# Reshaping a nanobody against a DUF892 family protein

Our target was a DUF892 family protein from Pseudomonadota: MEMTMQLSRTVKGQEEIFNLGHTLRPKYRQLLFCIGNGISFGELCSKHPKCVEIESMVNELLQTGFIQSLRNMTSAEPDTSAASAPATAAIAAPAQVAGSLDDAQAYAMEFIATLVGTKSPAYKQMSAVQDIAGFKALLPMCRKVIAAVASPHQAAEMETGALQRLGA

We started from this nanobody, with residues numbered sequentially along each chain: QVQLQESGGGLVQPGGSLRLSCAASGTPSFGFLVGWYRQAPGKERELVASIRRRGRAYYAESVEGRFTISRDNVKNTLYLQMNSLKPEDTAMYYCRDYVDDSWGQGTQVTVSS

In silico complex, binder last:
């Protein structure tokens, strides 16, 4: 598998993570989480010393439709085929559609569950949020916890993605 | 801690309907994500349907179009409306609160063939 191959989640992959469908074994779900909206195979391997195992898991995720390879690794434009495939709006930016509190909350909860744990007070408190004001009030504490337990980069990624889904 | 109690199971003929209920107590409310699982004898427990606080639902392929999950956040109750039941739906059905990682004791659904 090419080290420069770009990988991203499909719609099926997004549903598996954020709807807690749990059809995949935990290590596959964590790999699916790490792939996100785009990562090169080489970068994915650098985060996991057992590259042979990662390649096998990536191939399985590709075959089962949870992720896709992006042929546009160094190409000038991705517009040649992606625009023609499915429904008219599918390409526009599904993550950029005005989101809801539920989508933002689920996004934040997945980061906290994966990086901090489902038994953590941050996870329980985020899960109890009832409105946008409560969400925004709690988000700084969740950011601080993720930054302390995992990294400031992952905390920023959670906050940015959650606010984007909220439409603020 | 959340305590979950399922009800509404029973014996039904193929093509029939049942409505399962799950009442939560102990903790003030169901969490953000709650759902129904089922386990047939000798099989692993599998997700049937889940639902977020504001009503967005997920369904396993085997039940989509036949089952409807819903929740009443005021009564703190989770429901599963099961229509067009098949012998393959025979299982113990469990309610789960994902946040508390709590399970009910289950309610038996039997679809006679």
């Amino acid at each position: 598998m090419e080290m420069t191959m770009q990988l991203s989640r499909t719609v099926k992959g997004q549903e598996e993570i954020f709807n807690l469908g749990h059809t995949l074994r935990p290590k596959y779900r964590q790999l699916l989480f790490c792939i996100g909206n785009g990562i090169s195979f080489g970068e994915l391997c650098s985060k996991h010393p057992k590259c042979v195992e990662i390649e096998s898991m990536v191939n399985e995720l590709l075959q089962t439709g949870f992720i896709q390879s992006l042929r546009n690794m160094t190409s000038a434009e991705p517009d040649t085929s992606a625009a023609s495939a499915p429904a008219t709006a599918a390409i526009a930016a599904p993550a950029q559609v005005a989101g809801s509190l539920d989508d933002a909350q689920a996004y934040a909860m997945e980061f906290i569950a994966t990086l901090v744990g489902t038994k953590s007070p941050a996870y329980k408190q985020m899960s109890a949020v009832q409105d946008i004001a409560g969400f925004k009030a709690l988000l700084p504490m969740c950011r601080k916890v993720i930054a302390a337990v995992a990294s400031p980069h992952q905390a920023a990624e959670m906050e940015t993605g959650a606010l984007q889904r909220l439409g603020a | 801690q959340v305590q979950l109690q399922e009800s509404g199971g029973g014996l039904v003929q193929p093509g029939g309907s049942l409505r399962l209920s799950c009442a939560a107590s102990g903790t003030p409310s169901f969490g953000f994500l709650v759902g129904w699982y089922r386990q047939a004898p000798g099989k692993e427990r599998e997700l049937v349907a889940s639902i977020r606080r504001r009503g967005r639902a997920y369904y396993a392929e085997s039940v989509e179009g036949r089952f409807t999950i819903s929740r009443d956040n005021v009564k703190n109750t989770l429901y599963l409306q099961m229509n067009s039941l098949k012998p393959e739906d025979t299982a113990m059905y469990y309610c789960r609160d994902y946040v508390d990682d709590s399970w009910g004791q289950g309610t038996q659904v039997t679809v006679s063939s």

Every structure and binding effect I describe was computed, not measured.

## Step 1

We began with two nanobody substitutions, Ser50 to Gly and Arg56 to Asp, and got a poorer predicted binder. In the CDR2 loop, Ser50 had only grazed target Asn19, but Arg56 had formed salt bridges with target Glu15 and Asp103. The variant could not be placed reliably, though an acid facing two acids would plausibly be repelled. The starting design remained the current lead.

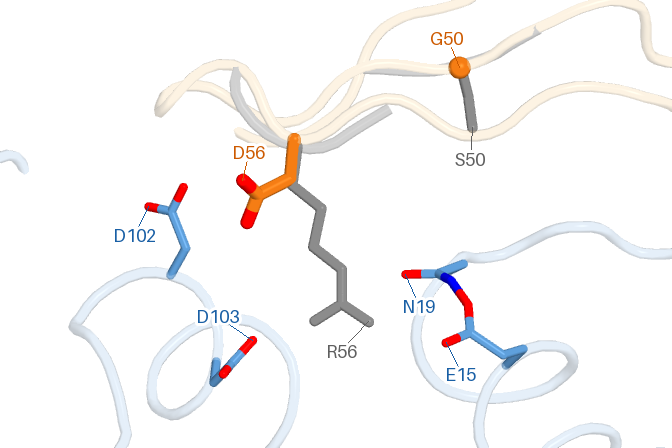
Arg56 to Asp and Ser50 to Gly, overlaid on the earlier pose, with old side chains gray, new ones orange, and target Glu15, Asn19, Asp102 and Asp103 blue. Each close-up shows one of several predicted models, with close polar atoms joined by dashes; the discussion ignores those that don't recur across predictions.

## Step 2

Arg53 to His with Tyr58 to Asn was predicted to impair binding. Arg53 had hydrogen-bonded to the target backbone at Ser127 and Val129, while Tyr58 had rested against target Asn19 and Gly21. No dependable pose emerged; perhaps the shorter side chains could not reach those partners.

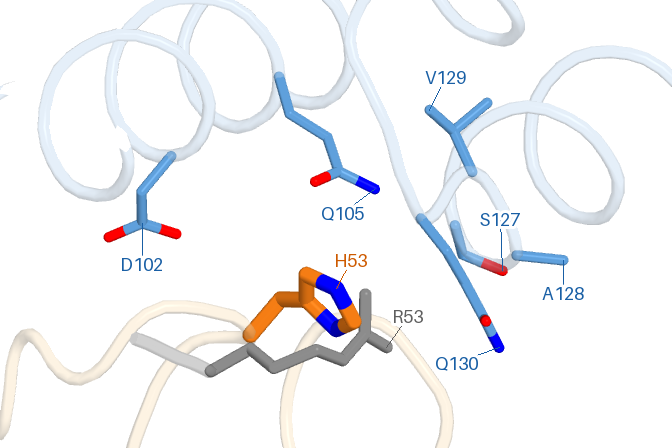
Arg53 to His, near target Ser127 and Val129.

## Step 3

Leu33 to Gly with Arg52 to Tyr left predicted binding about the same. Position 33, in CDR1, lost contact with target Leu20. Position 52 traded hydrogen bonds to target Phe18 and Asn19 and a salt bridge to Asp103 for packing against Leu20, Asp102 and Ala106. That packing, with new contacts from binder Arg54 and Arg56, may have offset the losses. Neither substitution was kept.

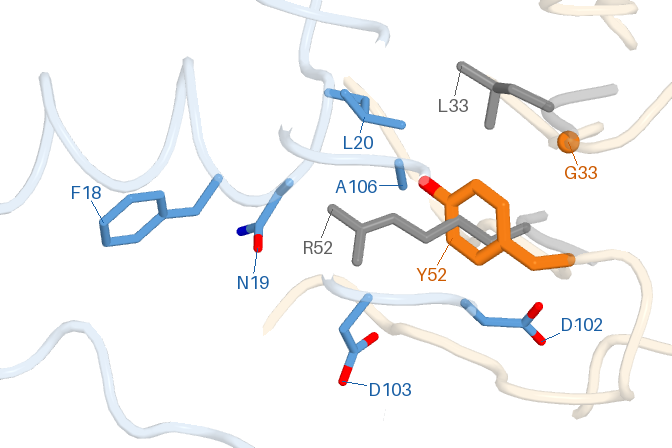
Arg52 to Tyr and Leu33 to Gly, near target Leu20, Asp102 and Asp103.

## Step 4

Next came Phe32 to Asp and Tyr58 to Leu, giving a poorer predicted binder. The Phe32 ring, in CDR1, had lain along a target helix, against Asp102, Gln105, Ala106 and Met109. The new arrangement was uncertain, but a charge seems ill suited to that partly nonpolar patch.

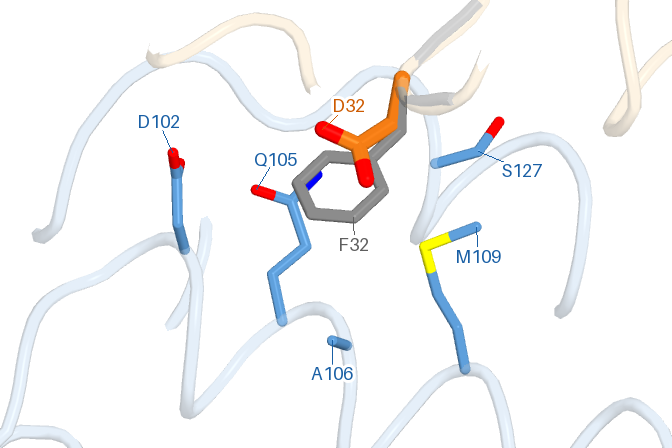
Phe32 to Asp, overlaid on the earlier pose beside target Gln105, Ala106 and Met109.

## Step 5

Phe32 to Val with Arg54 to Ser was also predicted to impair binding. Arg54, in CDR2, had made a salt bridge to target Asp102 and a hydrogen bond to the backbone of Gln130. With no trustworthy pose, we can suspect the missing ring, the missing charge, or both.

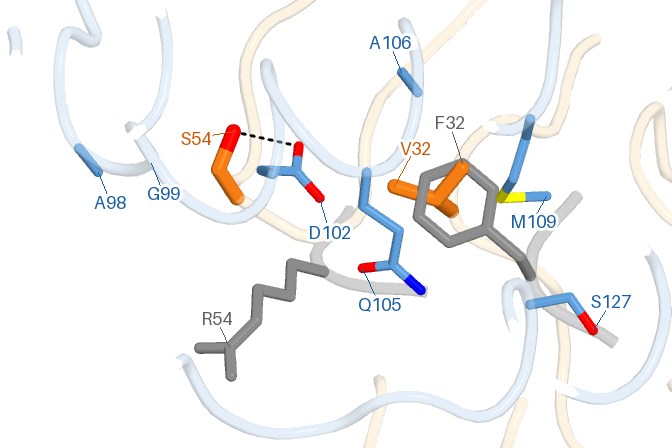
Phe32 to Val and Arg54 to Ser, near target Asp102, Gln105 and Met109.

## Step 6

In CDR3, Tyr98 to Lys and Val99 to His produced a better predicted binder. Before, Tyr98 had touched target His22, and Val99 had touched target Tyr123 and Ser127. Now Lys98 formed a salt bridge with target Glu110, despite lying near the target's positive Arg29. His99 hydrogen-bonded to that same glutamate, packed against target Ala113, Thr118 and Tyr123, and made a backbone hydrogen bond to Thr118.

Engaging Glu110 probably helped, although we cannot divide the credit. Both substitutions entered the current lead.

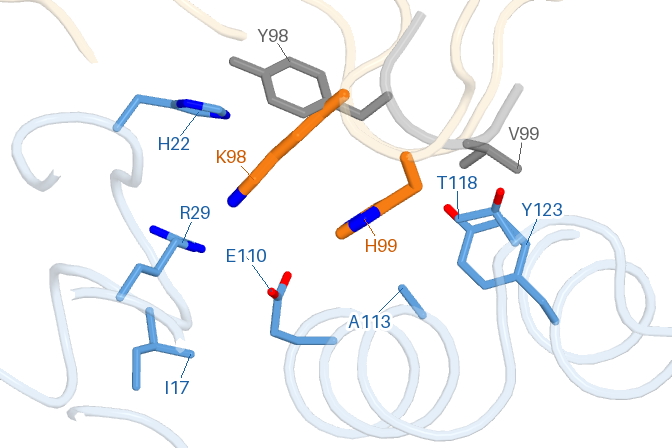
Val99 to His and Tyr98 to Lys near target Glu110, Thr118 and Tyr123, with the old binder overlaid on the new pose.

## Step 7

Arg52 to Leu with Arg96 to Pro was predicted to impair binding greatly. In the current lead, Arg52 formed salt bridges with target Asp102 and Asp103 and hydrogen-bonded to Asn19, none of which a leucine side chain can do. Arg96, at the base of CDR3, had no consistent target partner. The variant's placement was unresolved.

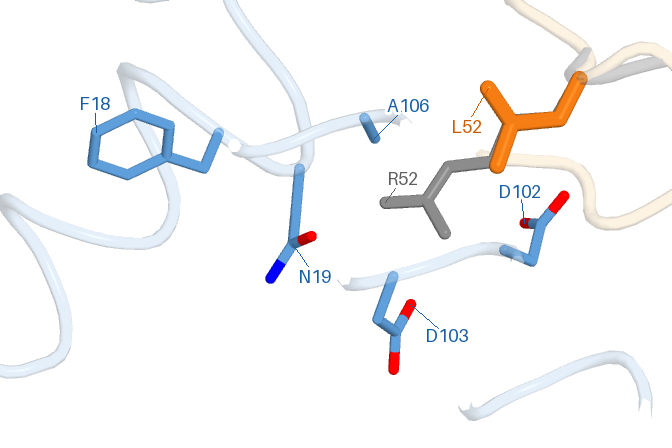
Arg52 to Leu, overlaid on the earlier pose beside target Asn19, Asp102 and Asp103.

## Step 8

Arg52 to Leu, now with Arg96 to Asn, gave a poorer predicted binder. Leu52 packed against target Asp102 and Ala106 without the salt bridges, and binder Phe32 lost its contact with Asp102. Notice that the setback was smaller than in step 7, and only position 96 differed. Proline there may have distorted the loop.

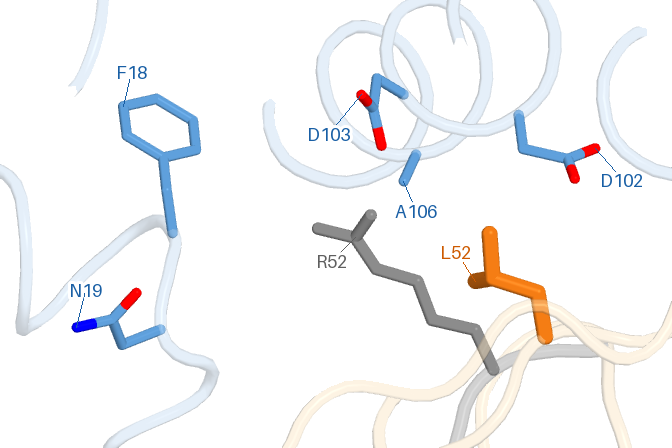
Arg52 to Leu, near target Asp102, Asp103 and Ala106.

## Step 9

Combining Arg54 to Tyr with His99 to Val was predicted to impair binding. This removed the side chain that held target Asp102 and Gln105, along with the ring that hydrogen-bonded to target Glu110. Either loss could have mattered, and no reliable pose was available to distinguish them.

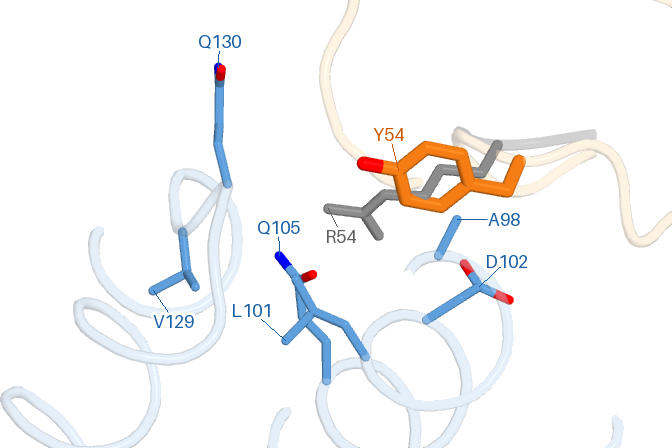
Arg54 to Tyr, near target Asp102 and Gln105.

## Step 10

With Ser50 to Arg and Arg54 to Gly, we got a poorer predicted binder. Gly54 made a backbone hydrogen bond to target Asp102 but could offer no salt bridge, and Arg50 merely brushed target Leu20 and His22. The net charge was unchanged, which suggests that the location of the charge mattered.

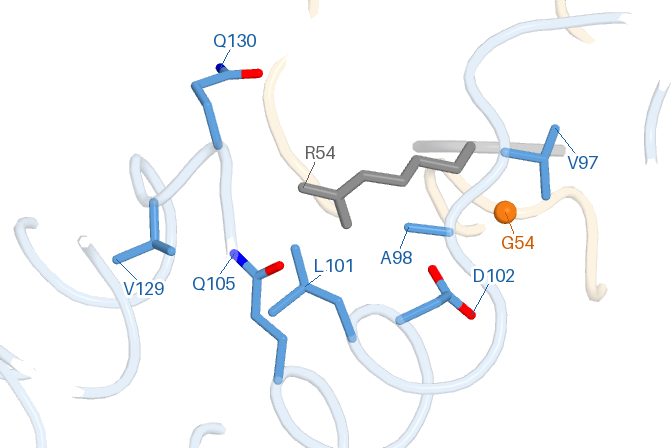
Arg54 to Gly, near target Leu101, Asp102 and Gln105.

## Step 11

Arg52 to Lys and Arg54 to Tyr made a much poorer predicted binder. Both arginines had paired with target Asp102, and the variant found no convincing position. Lysine kept one charge, but losing both guanidinium groups may have dismantled the hydrogen bonding around that acid.

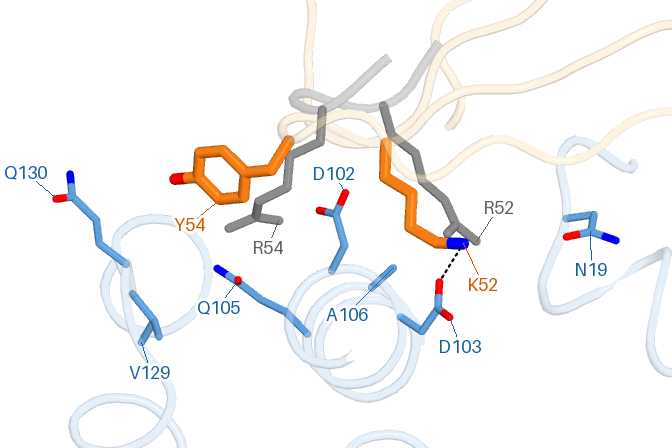
Arg52 to Lys and Arg54 to Tyr, near target Asp102, Asp103 and Gln105.

## Step 12

Pro28 to Gly with Lys98 to Tyr was predicted to impair binding. The geometry was uncertain, but tyrosine could not replace the salt bridge to target Glu110. Pro28 had made no lasting target contact, although glycine might have loosened CDR1.

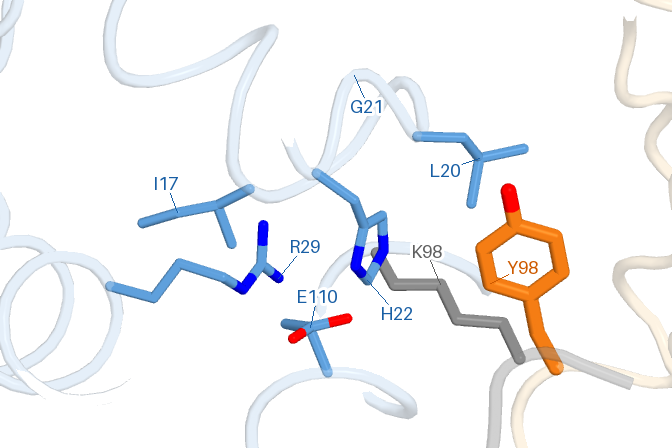
Lys98 to Tyr, near target His22, Arg29 and Glu110.

## Step 13

Ser50 to Val and Asp100 to Tyr yielded a far poorer predicted binder. Neither original residue had touched the target consistently, and the variant could not be positioned with confidence. The contacts did not explain this one.

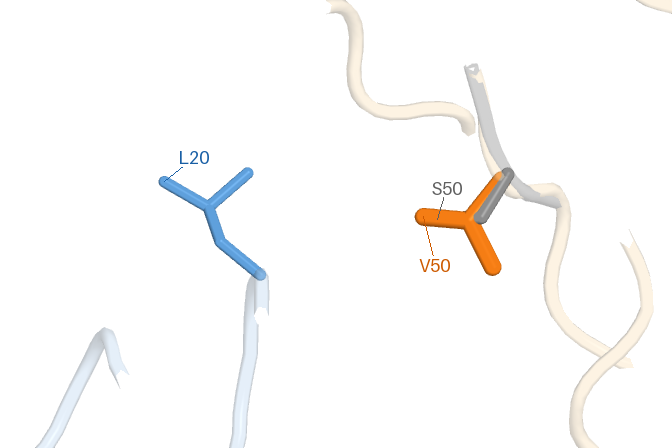
Ser50 to Val, overlaid on the earlier pose beside target Leu20.

## Step 14

Arg53 to Tyr with Lys98 to Glu was predicted to impair binding severely. Arg53 had bonded to the backbone of target Ser127, and Lys98 had paired with target Glu110. Reversing that charge could have turned attraction into repulsion, though we had no firm pose to show it.

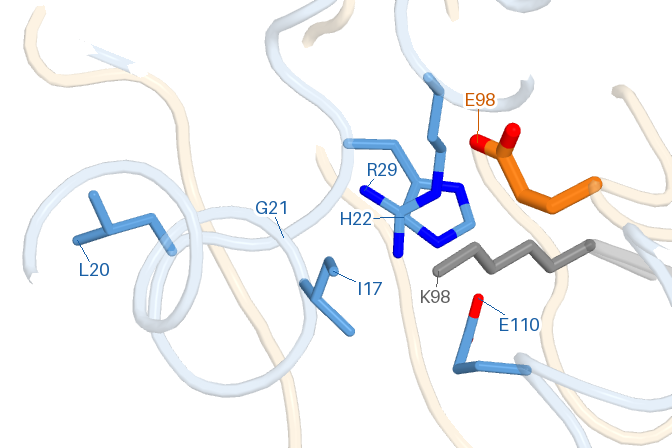
Lys98 to Glu, near target Arg29 and Glu110.

## Step 15

Leu33 to Glu and Tyr58 to Leu gave a better predicted binder, and both were carried into the current lead. The nanobody shifted: position 58 left target Asn19 and Leu20 for Gln6, Leu70 and Asn72. In the binder's framework, Tyr37 met target Val11 and Leu47 met target Leu70, while binder Tyr59 formed a backbone-to-backbone hydrogen bond with target Arg71.

Position 33, previously without a steady partner, only skimmed target Asn37. The gain may therefore have come from the new pose as a whole.

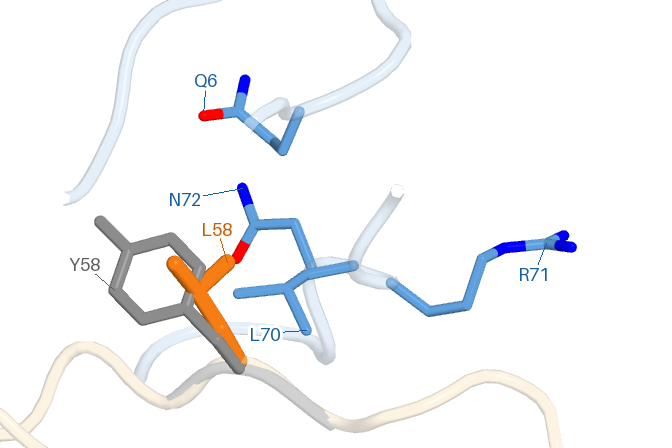
Tyr58 to Leu near target Gln6, Leu70 and Asn72, with the old binder overlaid on the new pose.

## Step 16

Arg54 to Asn with Leu58 to Trp was predicted to impair binding sharply. Arg54 had engaged target Leu101, Asp102, Gln105 and the backbone of Val129 and Gln130; asparagine managed only a hydrogen bond to Asp102. The pose moved, bringing Trp58 against target Leu20 and His22, while binder Phe32 lost contacts with target Asp102 and Ser127. Losing the arginine's network seems a likely cause.

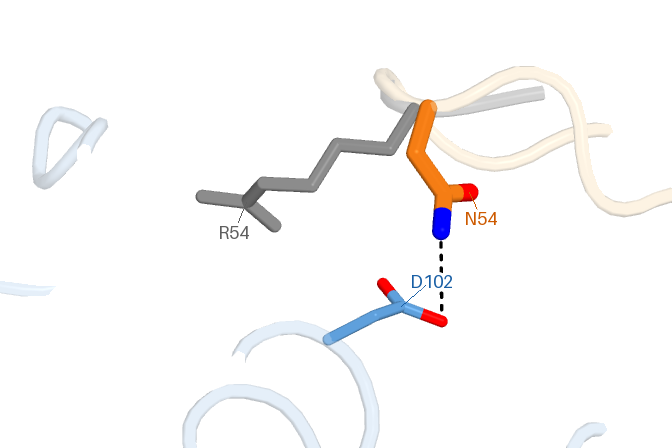
Arg54 to Asn near target Asp102, with the old binder overlaid on the new pose.

## Step 17

Gly31 to Ser and Arg54 to Tyr produced a much poorer predicted binder. Gly31 had scarcely reached target Ser127, whereas Arg54 had supplied a salt bridge to target Asp102. Suspicion again fell on the arginine's loss, although the complex was too uncertain to confirm it.

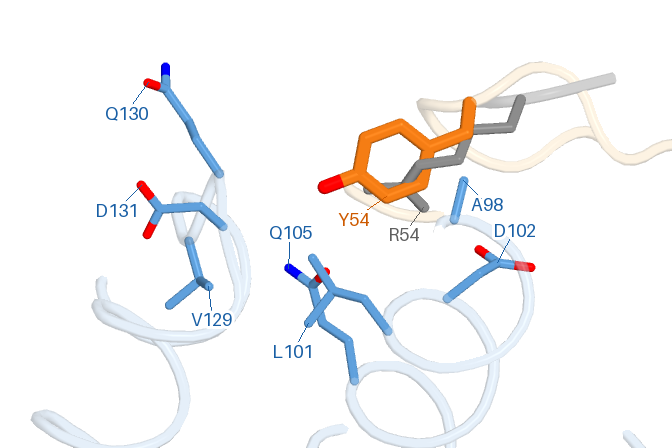
Arg54 to Tyr, near target Asp102, Val129 and Gln130.

## Step 18

Ala57 to Phe with Leu58 to Trp was predicted to improve binding, and the pair joined the current lead. The pose shifted, and position 58 left target Gln6, Leu70 and Asn72 to lie across Leu20, Gly21 and His22. Position 57 touched the target only lightly, before and after. Binder Glu33 now packed against target Leu20, and framework Glu44 formed a salt bridge with target Arg25, while the framework contacts with target Val11 and Leu70 disappeared.

The broad indole ring plausibly suited this loop. Recall that Trp58 also appeared in step 16; here it came with Phe57 and an intact Arg54, so its company apparently mattered.

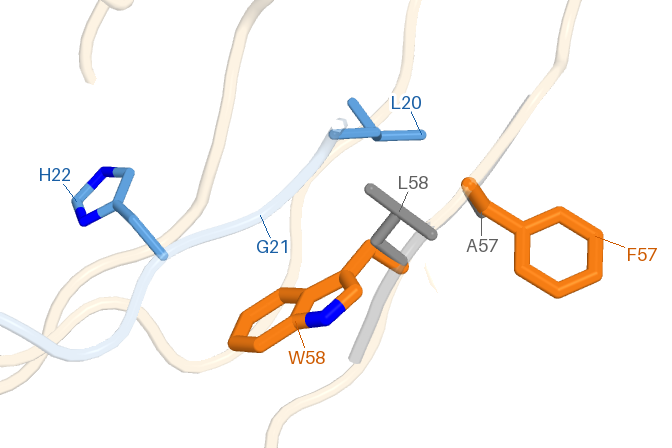
Leu58 to Trp and Ala57 to Phe near target Leu20, Gly21 and His22, with the old binder overlaid on the new pose.

## What this target wants from a binder

The best design came from step 18 and carried Glu33, Phe57, Trp58, Lys98 and His99. It was a far better predicted binder than the start, with an interface modelled at moderate confidence.

Here is its sequence: QVQLQESGGGLVQPGGSLRLSCAASGTPSFGFEVGWYRQAPGKERELVASIRRRGRFWYAESVEGRFTISRDNVKNTLYLQMNSLKPEDTAMYYCRDKHDDSWGQGTQVTVSS

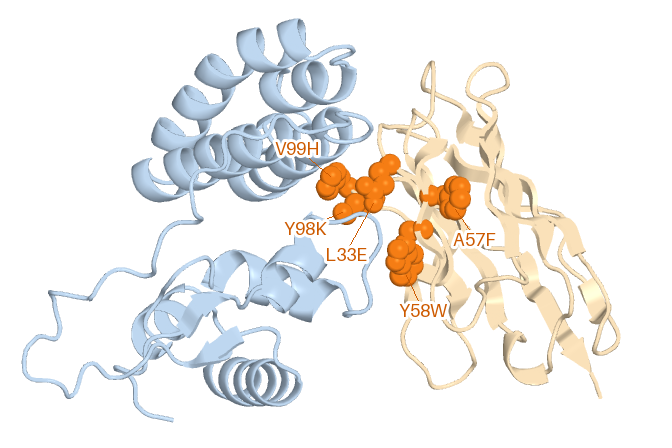
The final complex, with the target pale blue, the binder pale orange and side chains that differ from the start as orange spheres.

So what should you take away? The predictions favored CDR2 arginines facing the target's acids: Arg54 at Asp102, and Arg52 and Arg56 at Asp103, with Arg53 bonding to the target backbone at Ser127. Every variant lacking Arg54 fared worse, whereas position 52 tolerated tyrosine in one pairing.

They also favored aromatic rings, with Phe32 against target Ala106 and Met109, and Trp58 on the target loop from Leu20 to His22, supported by framework Tyr37 and Leu47. Nearby, binder Glu44 answered target Arg25. In CDR3, they favored a positive Lys98 and a hydrogen-bonding His99 at target Glu110.

Because substitutions came in pairs, these individual preferences remain inferences. With that caution, the predictions argued against acids at binder positions 32, 56 and 98, a smaller side chain at 32, proline at 96 and, most consistently, giving up Arg54.